A phenylalanine, set in a helix among aliphatic and polar neighbours, was the most distinctive residue of the binding site. It belonged to the target, a catechol 2,3-dioxygenase-like enzyme of the lactoylglutathione lyase family from Thermoactinomycetaceae, and it faced a 65-residue helical minibinder. All structures and binding effects described here were predicted by computation, and none was measured.

Target sequence: MYHAIPTPTNVHLHHVAIQVSNLHVSSQFYQQLFGLQVHQHFYLEEEEILWLQGDGWRLELISINQETTSPPSTYHFAIEVSHLIEWERICIQTHIPIMEGPITLPNQTKILFIEGPDGEQIELIETTS

Starting binder: DRALMLAALFAAGLANRLERASPDDPEMREVARQIMEDVVEAYYNGDMEALAALQRRVRRLLREQ

Folding the sequences together gives this model.
């Protein structure tokens, strides 16, 4: 006899994290780009960590004391937006690099991949729902 | 102007990345620092074309690292 494992509840995304070369510059960039607000600022050993709070999500910026360019990542994060064409216009106007897209998926979802200052890949996604 | 500020912050971030990527190259670190000063000046002059040019220059230098 075994005990059934209940359907998970109270499991939620807490944050997405990226490593950045300058915490202040990246913090201002993401606050301006996505309207995030500083939520917490703390240190964990050699890392300076900042949490930027959005509506229903949190971005963690990590500043480390190592020289490097970021290697290609197996991860990226996606931000749902309204009116992706307006976001494309903003990126072009502000010279934020567009890495790929716009692309319309078979389900009519539209996506655009942009690059942050440290090479981080960011997906902007407009759903049809 | 939010667009000008975003462009300046992006270029500043790139310049910081170049500086951090060049720990043993004092000449390149000086170039990165000068680019940062130029970004600040372009921002206060409202010069979006200068910001775009500075971004392109830093991106080229980063590829060469």
């Amino acid at each position: 006899m075994y005990h059934a494992i209940p359907t998970p509840t109270n499991v939620h995304l807490h944050h997405v994290a990226i490593q950045v070369s300058n915490l202040h510059v990246s913090s201002q960039f993401y606050q301006q780009l996505f309207g995030l607000q500083v939520h917490q600022h703390f240190y964990l050993e050699e890392e300076e960590i900042l949490w930027l709070q959005g509506d229903g999500w949190r971005l963690e910026l990590i500043s480390i004391n190592q020289e490097t360019t970021s290697p290609p990542s197996t991860y990226h994060f996606a931000i749902e937006v309204s009116h992706l064409i307006e976001w494309e216009r903003i990126c072009i106007q502000t010279h934020i690099p567009i890495m790929e897209g716009p692309i319309t998926l078979p389900n009519q979802t539209k996506i655009l991949f942009i690059e942050g200052p440290d090479g981080e890949q960011i997906e902007l996604i407009e759903t049809t729902s | 102007d939010r667009a000008l500020m975003l462009a300046a912050l992006f270029a500043a971030g790139l310049a910081n990345r170049l500086e951090r990527a060049s720990p043993d190259d004092p000449e390149m670190r000086e170039v990165a620092r000068q680019i940062m000063e130029d970004v600040v000046e372009a921002y206060y002059n409202g010069d979006m074309e200068a910001l775009a040019a500075l971004q392109r220059r830093v991106r080229r230098l980063l590829r060469e690292q």

That phenylalanine, F29, shared the site with target L33, I90 and T94 and with loops containing H95 to P97 and E115 to G119. The binder met this surface with helices 1 and 3. Each mutant was built from and compared with the reference, the best design up to that point.

## Mutant 1: A12K and R20L

In binder helix 1, A12 touched target V25, while R20 hydrogen-bonded to the backbone of target S21 and I64. The pair of mutations was predicted to be neutral and was not kept. K12 still touched V25, and L20 lay against target Q66 and E67, perhaps offsetting the lost hydrogen bonds.

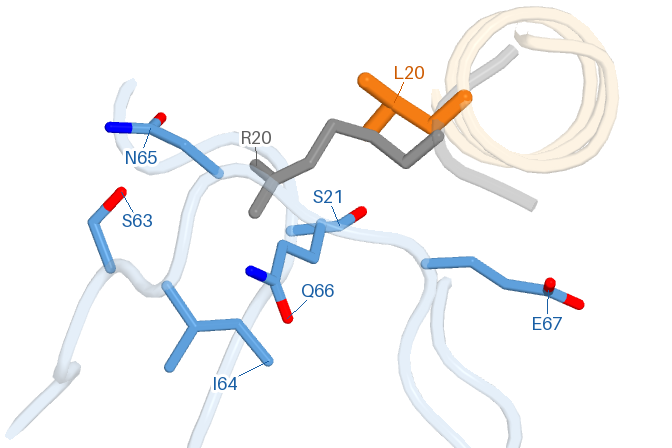
R20L near target S21, I64, Q66 and E67, with the old side chain gray, the new one orange and target residues blue. The close-ups each come from a single predicted structure, whose polar contacts are dashed; the text goes by what most predictions agree on, which may be fewer bonds.

## Mutant 2: R2K and M48E

Binder R2 hydrogen-bonded to the backbone of target Q32 and L33, and M48 in helix 3 rested on target H95. This mutant ranked worse. Its placement on the target was too uncertain for contacts to explain why.

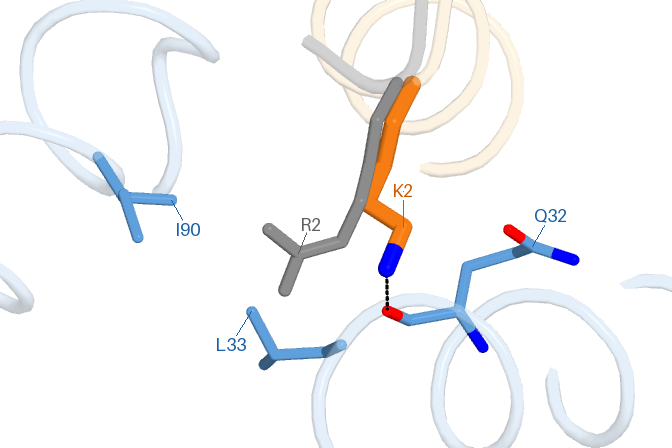
R2K beside target Q32, L33 and I90.

## Mutant 3: L14F and Q55R

Binder L14 only grazed target P117, whereas Q55 hydrogen-bonded to the backbone of target H95. A far weaker binder was expected from these substitutions. No reliable complex emerged, so although both side chains grew, crowding remained only a guess.

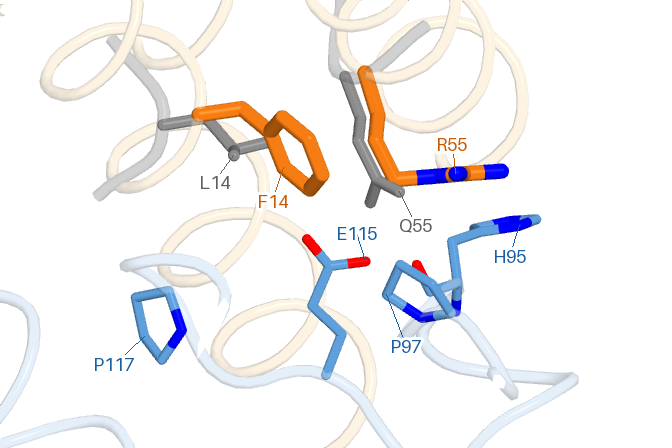
Q55R and L14F with target H95, P97, E115 and P117.

## Mutant 4: L6I and F10Y

Binder L6 sat among target F29, Q32, L33 and T94. One turn along, F10 contacted target F29, I96, P97 and E115 to P117. The modelled interaction got stronger, and this mutant became the reference.

Both residues kept their partners, and Y10 added hydrogen bonds to the backbone of target E115 and G116. Elsewhere, binder L14 settled against P117 and R59 lost its salt bridge to E115. Tyrosine plausibly suited a hydrophobic pocket edged by polar backbone, although its effect was not separated from that of L6I.

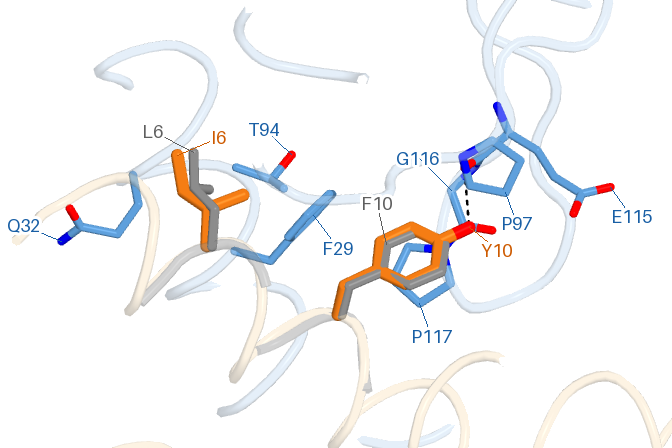
F10Y and L6I among target F29, T94, E115 and G116.

## Mutant 5: I6Y and N16S

Binder I6 occupied the patch around target F29 and L33, and N16 touched target N22. Together the mutations were predicted to be deleterious. Y6 reached target I90 and the Q32 backbone but left F29, and binder R2, M48 and Q55 lost contacts. S16 gained a hydrogen bond to N22, so an oversized ring at position 6 seemed the likelier cause.

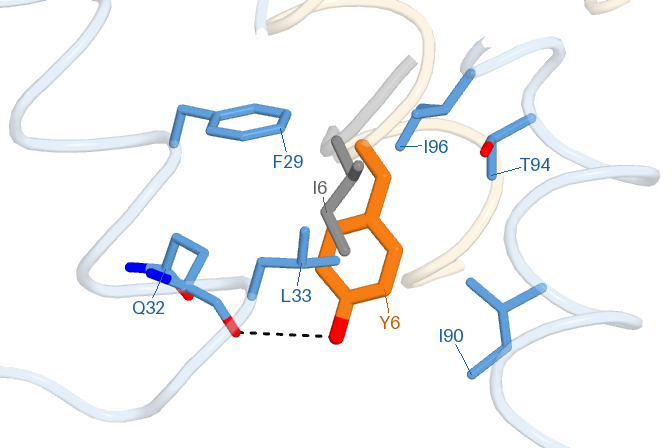
I6Y near target F29, Q32, L33 and I90.

## Mutant 6: A3L and N16S

Binder A3 touched only target Q93, and N16 again started against target N22. The mutant ranked better, and both mutations were carried forward. L3 spanned target I90, Q93 and T94, while S16 touched S21 and hydrogen-bonded to N22. Leucine probably covered surface beyond alanine's reach, though either change could have helped. The result also strengthened the suspicion against I6Y in mutant 5.

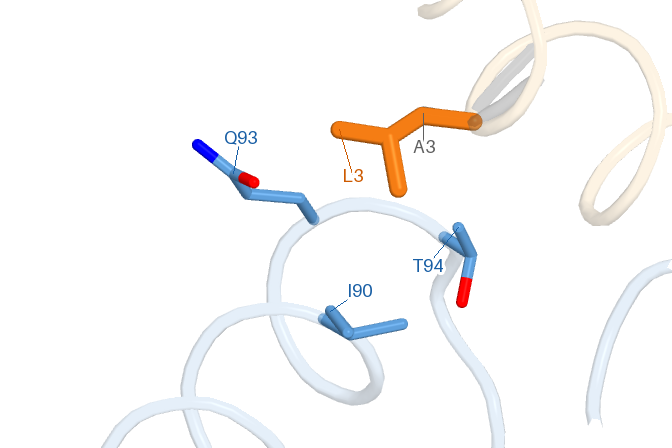
A3L beside target I90, Q93 and T94.

## Mutant 7: S16H and R20Y

Binder S16 hydrogen-bonded to target N22, and R20 to the backbone of target S21 and I64. With both replaced, the modelled interaction got weaker. H16 kept a bond to N22, while Y20 traded arginine's bonds for one to the target Q66 backbone. Rigid rings may have fitted these polar loops less well.

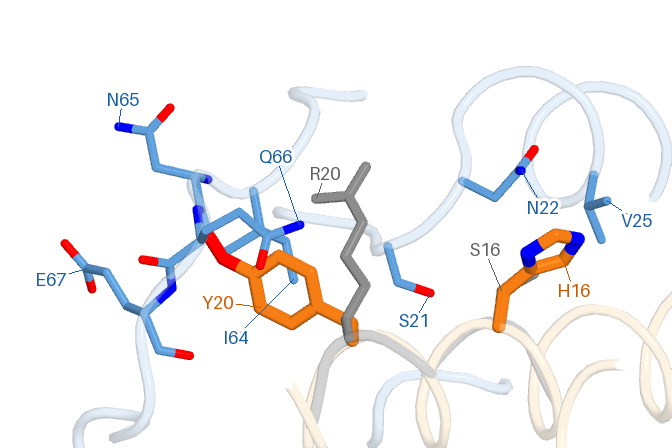
R20Y and S16H with target S21, N22, I64 and Q66.

## Mutant 8: R2Y and R17M

Both binder arginines hydrogen-bonded to target backbone, R2 at Q32 and L33 and R17 at P117. This design was expected to be a far weaker binder. Y2 retained the Q32 bond but not the L33 bond. M17 still touched target D118 and gained a backbone bond to S21 but lost the P117 bond, and binder I6 slipped off target F29. Arginine's long reach as a donor probably mattered at one or both positions.

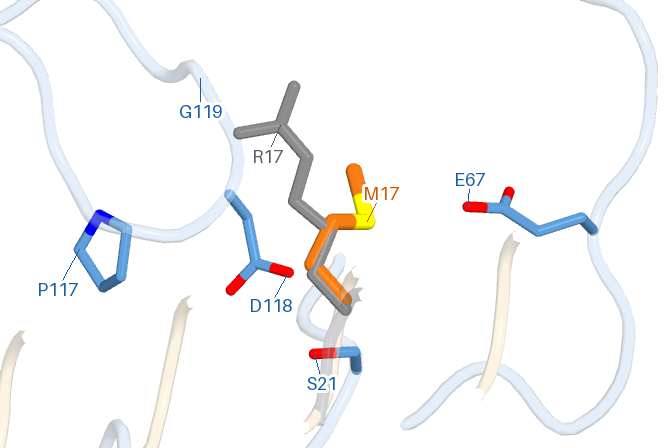
R17M near target S21, P117 and D118.

## Mutant 9: I6S and Y10F

Binder I6 and Y10 both contacted target F29, with Y10 also bonded to the E115 and G116 backbone. The mutant ranked far worse and could not be placed reliably. Removing hydrophobic bulk and a hydroxyl together may have undermined the centre of the interface.

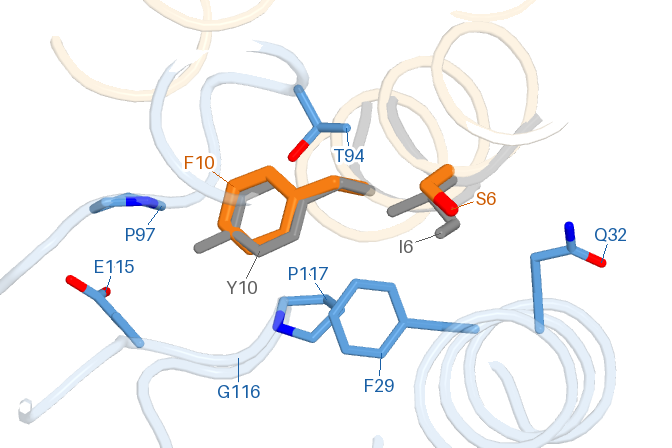
Y10F and I6S with target F29, T94, E115 and G116.

## Mutant 10: Y10F and R20I

Binder Y10 and R20 each hydrogen-bonded to target backbone, the former at E115 and G116, the latter at S21 and I64. Replacing them was predicted to be deleterious. F10 stayed in the pocket and I20 lay along the target loops, but neither made those bonds. Because losing R20 had been tolerated in mutant 1, the missing hydroxyl was the more probable cause.

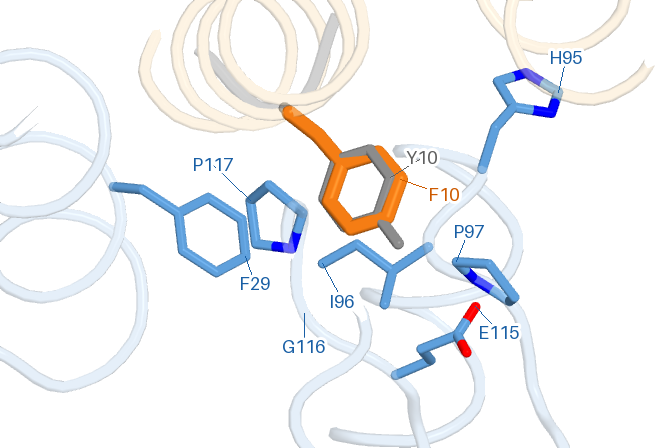
Y10F among target F29, P97, E115 and G116.

## Mutant 11: Y10Q and M48H

The ring of binder Y10 lay among target F29, I96, P97 and P117, and M48 leaned on target H95. Here the modelled interaction got far weaker. Q10 kept only F29 and a bond to the E115 backbone, H48 hardly reached the target, and binder L14 left P117. A polar group without the ring appeared insufficient, although M48H may have shared the blame.

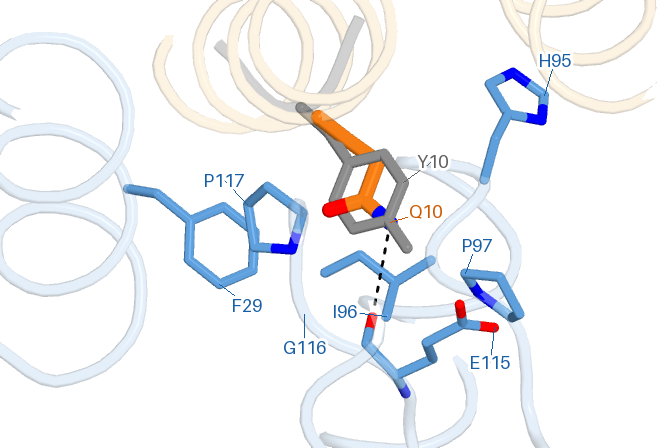
Y10Q among target F29, I96, E115 and P117.

## Mutant 12: I6H and L14V

Binder I6 nestled against target F29 and L33, and L14 against target P117. These mutations were predicted to be strongly deleterious. V14 still touched P117, but H6 lost F29, and binder R2 lost its bond to L33. A polar imidazole was probably a poor match for this hydrophobic patch, though a cost from L14V could not be excluded.

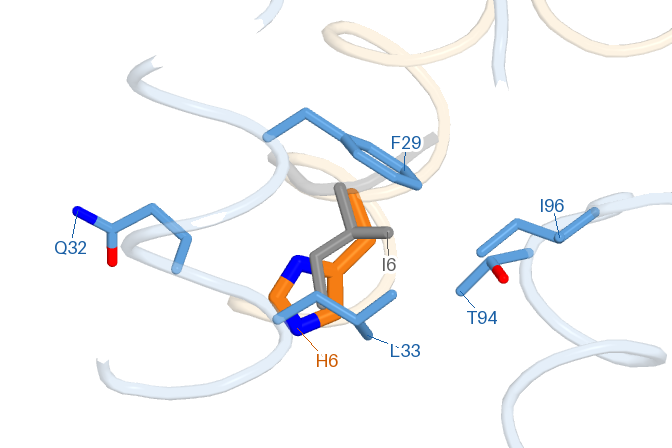
I6H near target F29, Q32, L33 and T94.

## Mutant 13: L14F and R17K

Binder L14 touched target P117, while R17 hydrogen-bonded to that residue's backbone and lay against target D118. The mutant ranked far worse, with no dependable complex to inspect. L14F had also appeared in mutant 3, hinting that a ring fitted poorly there, but it was never tested alone.

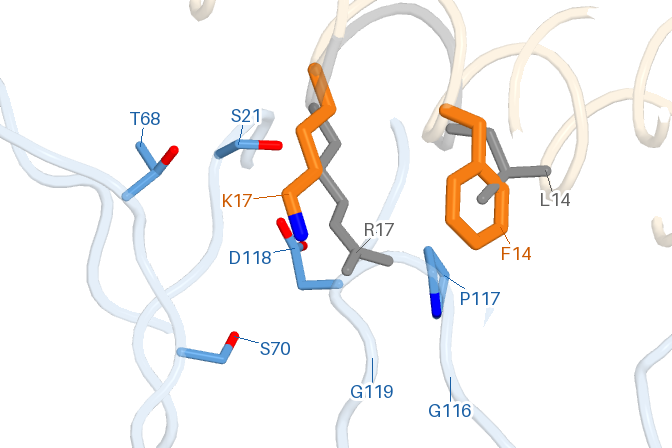
R17K and L14F with target G116, P117 and D118.

## Mutant 14: L3I and I6L

Binder L3 covered target I90, Q93 and T94, and I6 covered target F29, Q32, L33 and T94. The swap ranked about the same, leaving the reference unchanged. All these contacts persisted, suggesting that aliphatic character and size mattered more than branching.

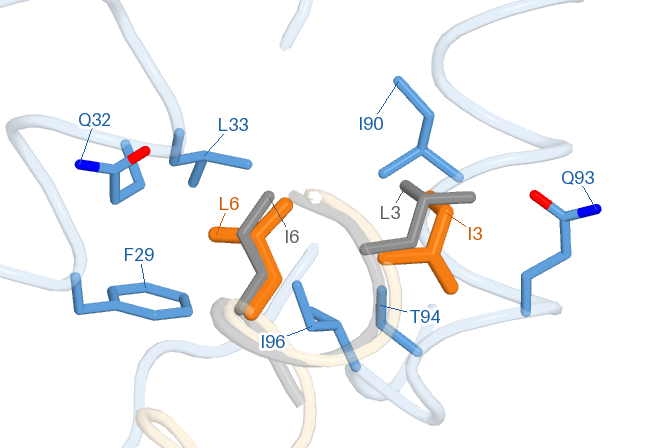
I6L and L3I beside target F29, L33, I90 and T94.

## Mutant 15: M5E and R59F

Binder M5 touched target Q32, while R59 in helix 3 touched target P97 and hydrogen-bonded to the H95 backbone. The mutant was expected to be a stronger binder and became the reference. E5 kept Q32, F59 lay on P97, and binder Q55 moved its hydrogen bond from target T94 to H95. Aromatic rings often stack well on proline, which may explain the gain, but M5E could also have contributed.

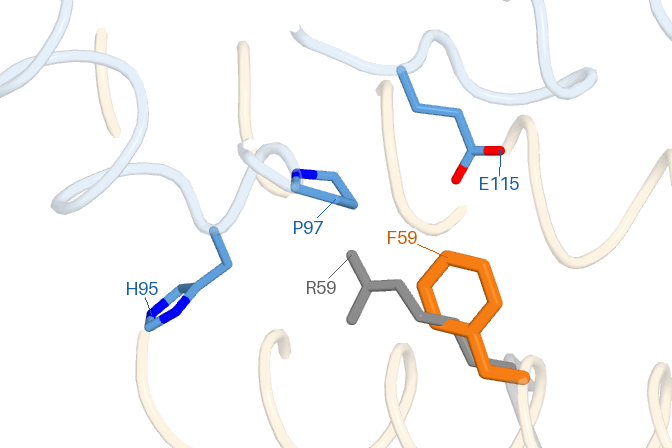
R59F near target H95, P97 and E115.

## Mutant 16: P23R and A52I

P23, in a binder loop, had no lasting contact with the target, and A52 in helix 3 touched target H95. The modelled interaction got weaker. R23 found no steady partner, and I52 kept H95 while binder M48 lost it. Isoleucine may have displaced its neighbour, or removing proline may have loosened the loop.

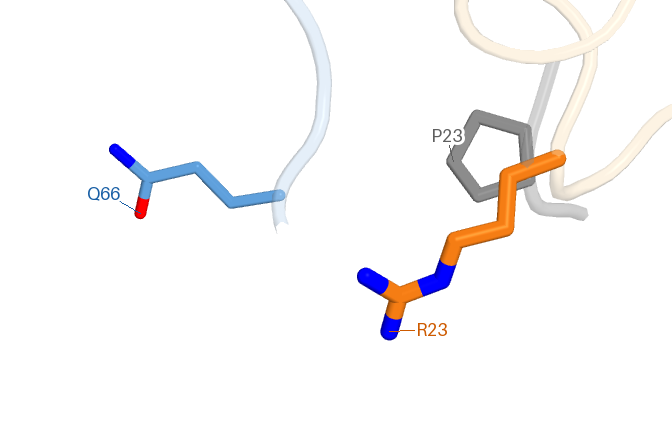
P23R shown with target Q66.

## Mutant 17: E5P and A52I

Binder E5 rested on target Q32, and A52 on target H95. This combination ranked worse. P5 scarcely reached Q32 and binder I6 lost target F29, consistent with proline distorting helix 1. I52 added target T94, but M48 again lost H95, suggesting crowding in helix 3.

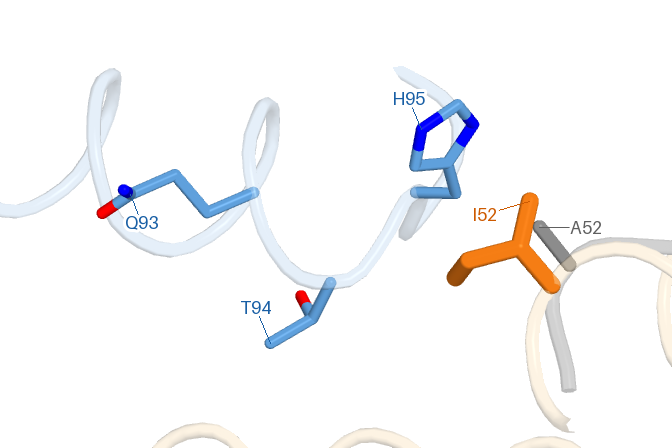
A52I beside target Q93, T94 and H95.

## The final design

Mutant 15 was the best design overall, carrying A3L, M5E, L6I, F10Y, N16S and R59F. It ranked far better than the starting binder, and its interface was predicted with confidence.

Final binder: DRLLEIAALYAAGLASRLERASPDDPEMREVARQIMEDVVEAYYNGDMEALAALQRRVFRLLREQ

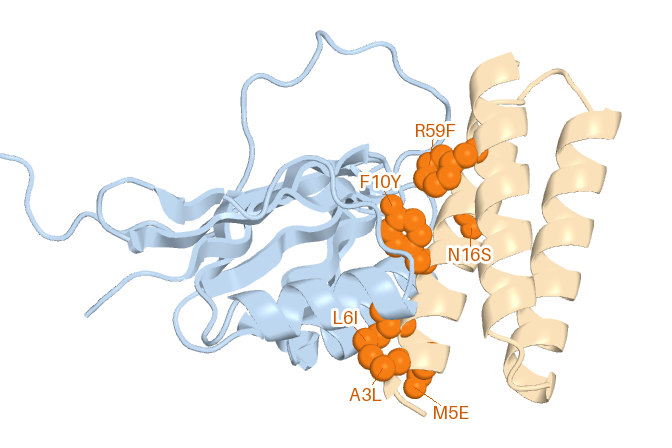
The whole final complex, with the target pale blue, the binder pale orange and the side chains that differ from the start as orange spheres.

## What the target wanted

The predictions favored a hydrophobic face on binder helix 1, centred on positions 6 and 10 against target F29. Tyrosine suited position 10, combining a ring with hydrogen bonds to the target E115 and G116 backbone. Leucine or isoleucine served at position 6 and at position 3, which covered target I90, Q93 and T94.

Around this core, the favored binder had serine at 16 for target N22, leucine at 14 for P117, and arginines at 2 and 17 for target backbone. Arginine at 20 appeared more replaceable. On helix 3, M48, a small A52 and Q55 gathered around target H95, while phenylalanine at 59, introduced together with glutamate at 5, covered target P97.

The predictions disfavored designs with polar or aromatic residues at binder position 6, loss of the ring or hydroxyl at 10, extra bulk at 14 or 52, proline at 5, or replacement of R2, R17 or M48. Because mutations always came in pairs, each of these preferences remained an inference.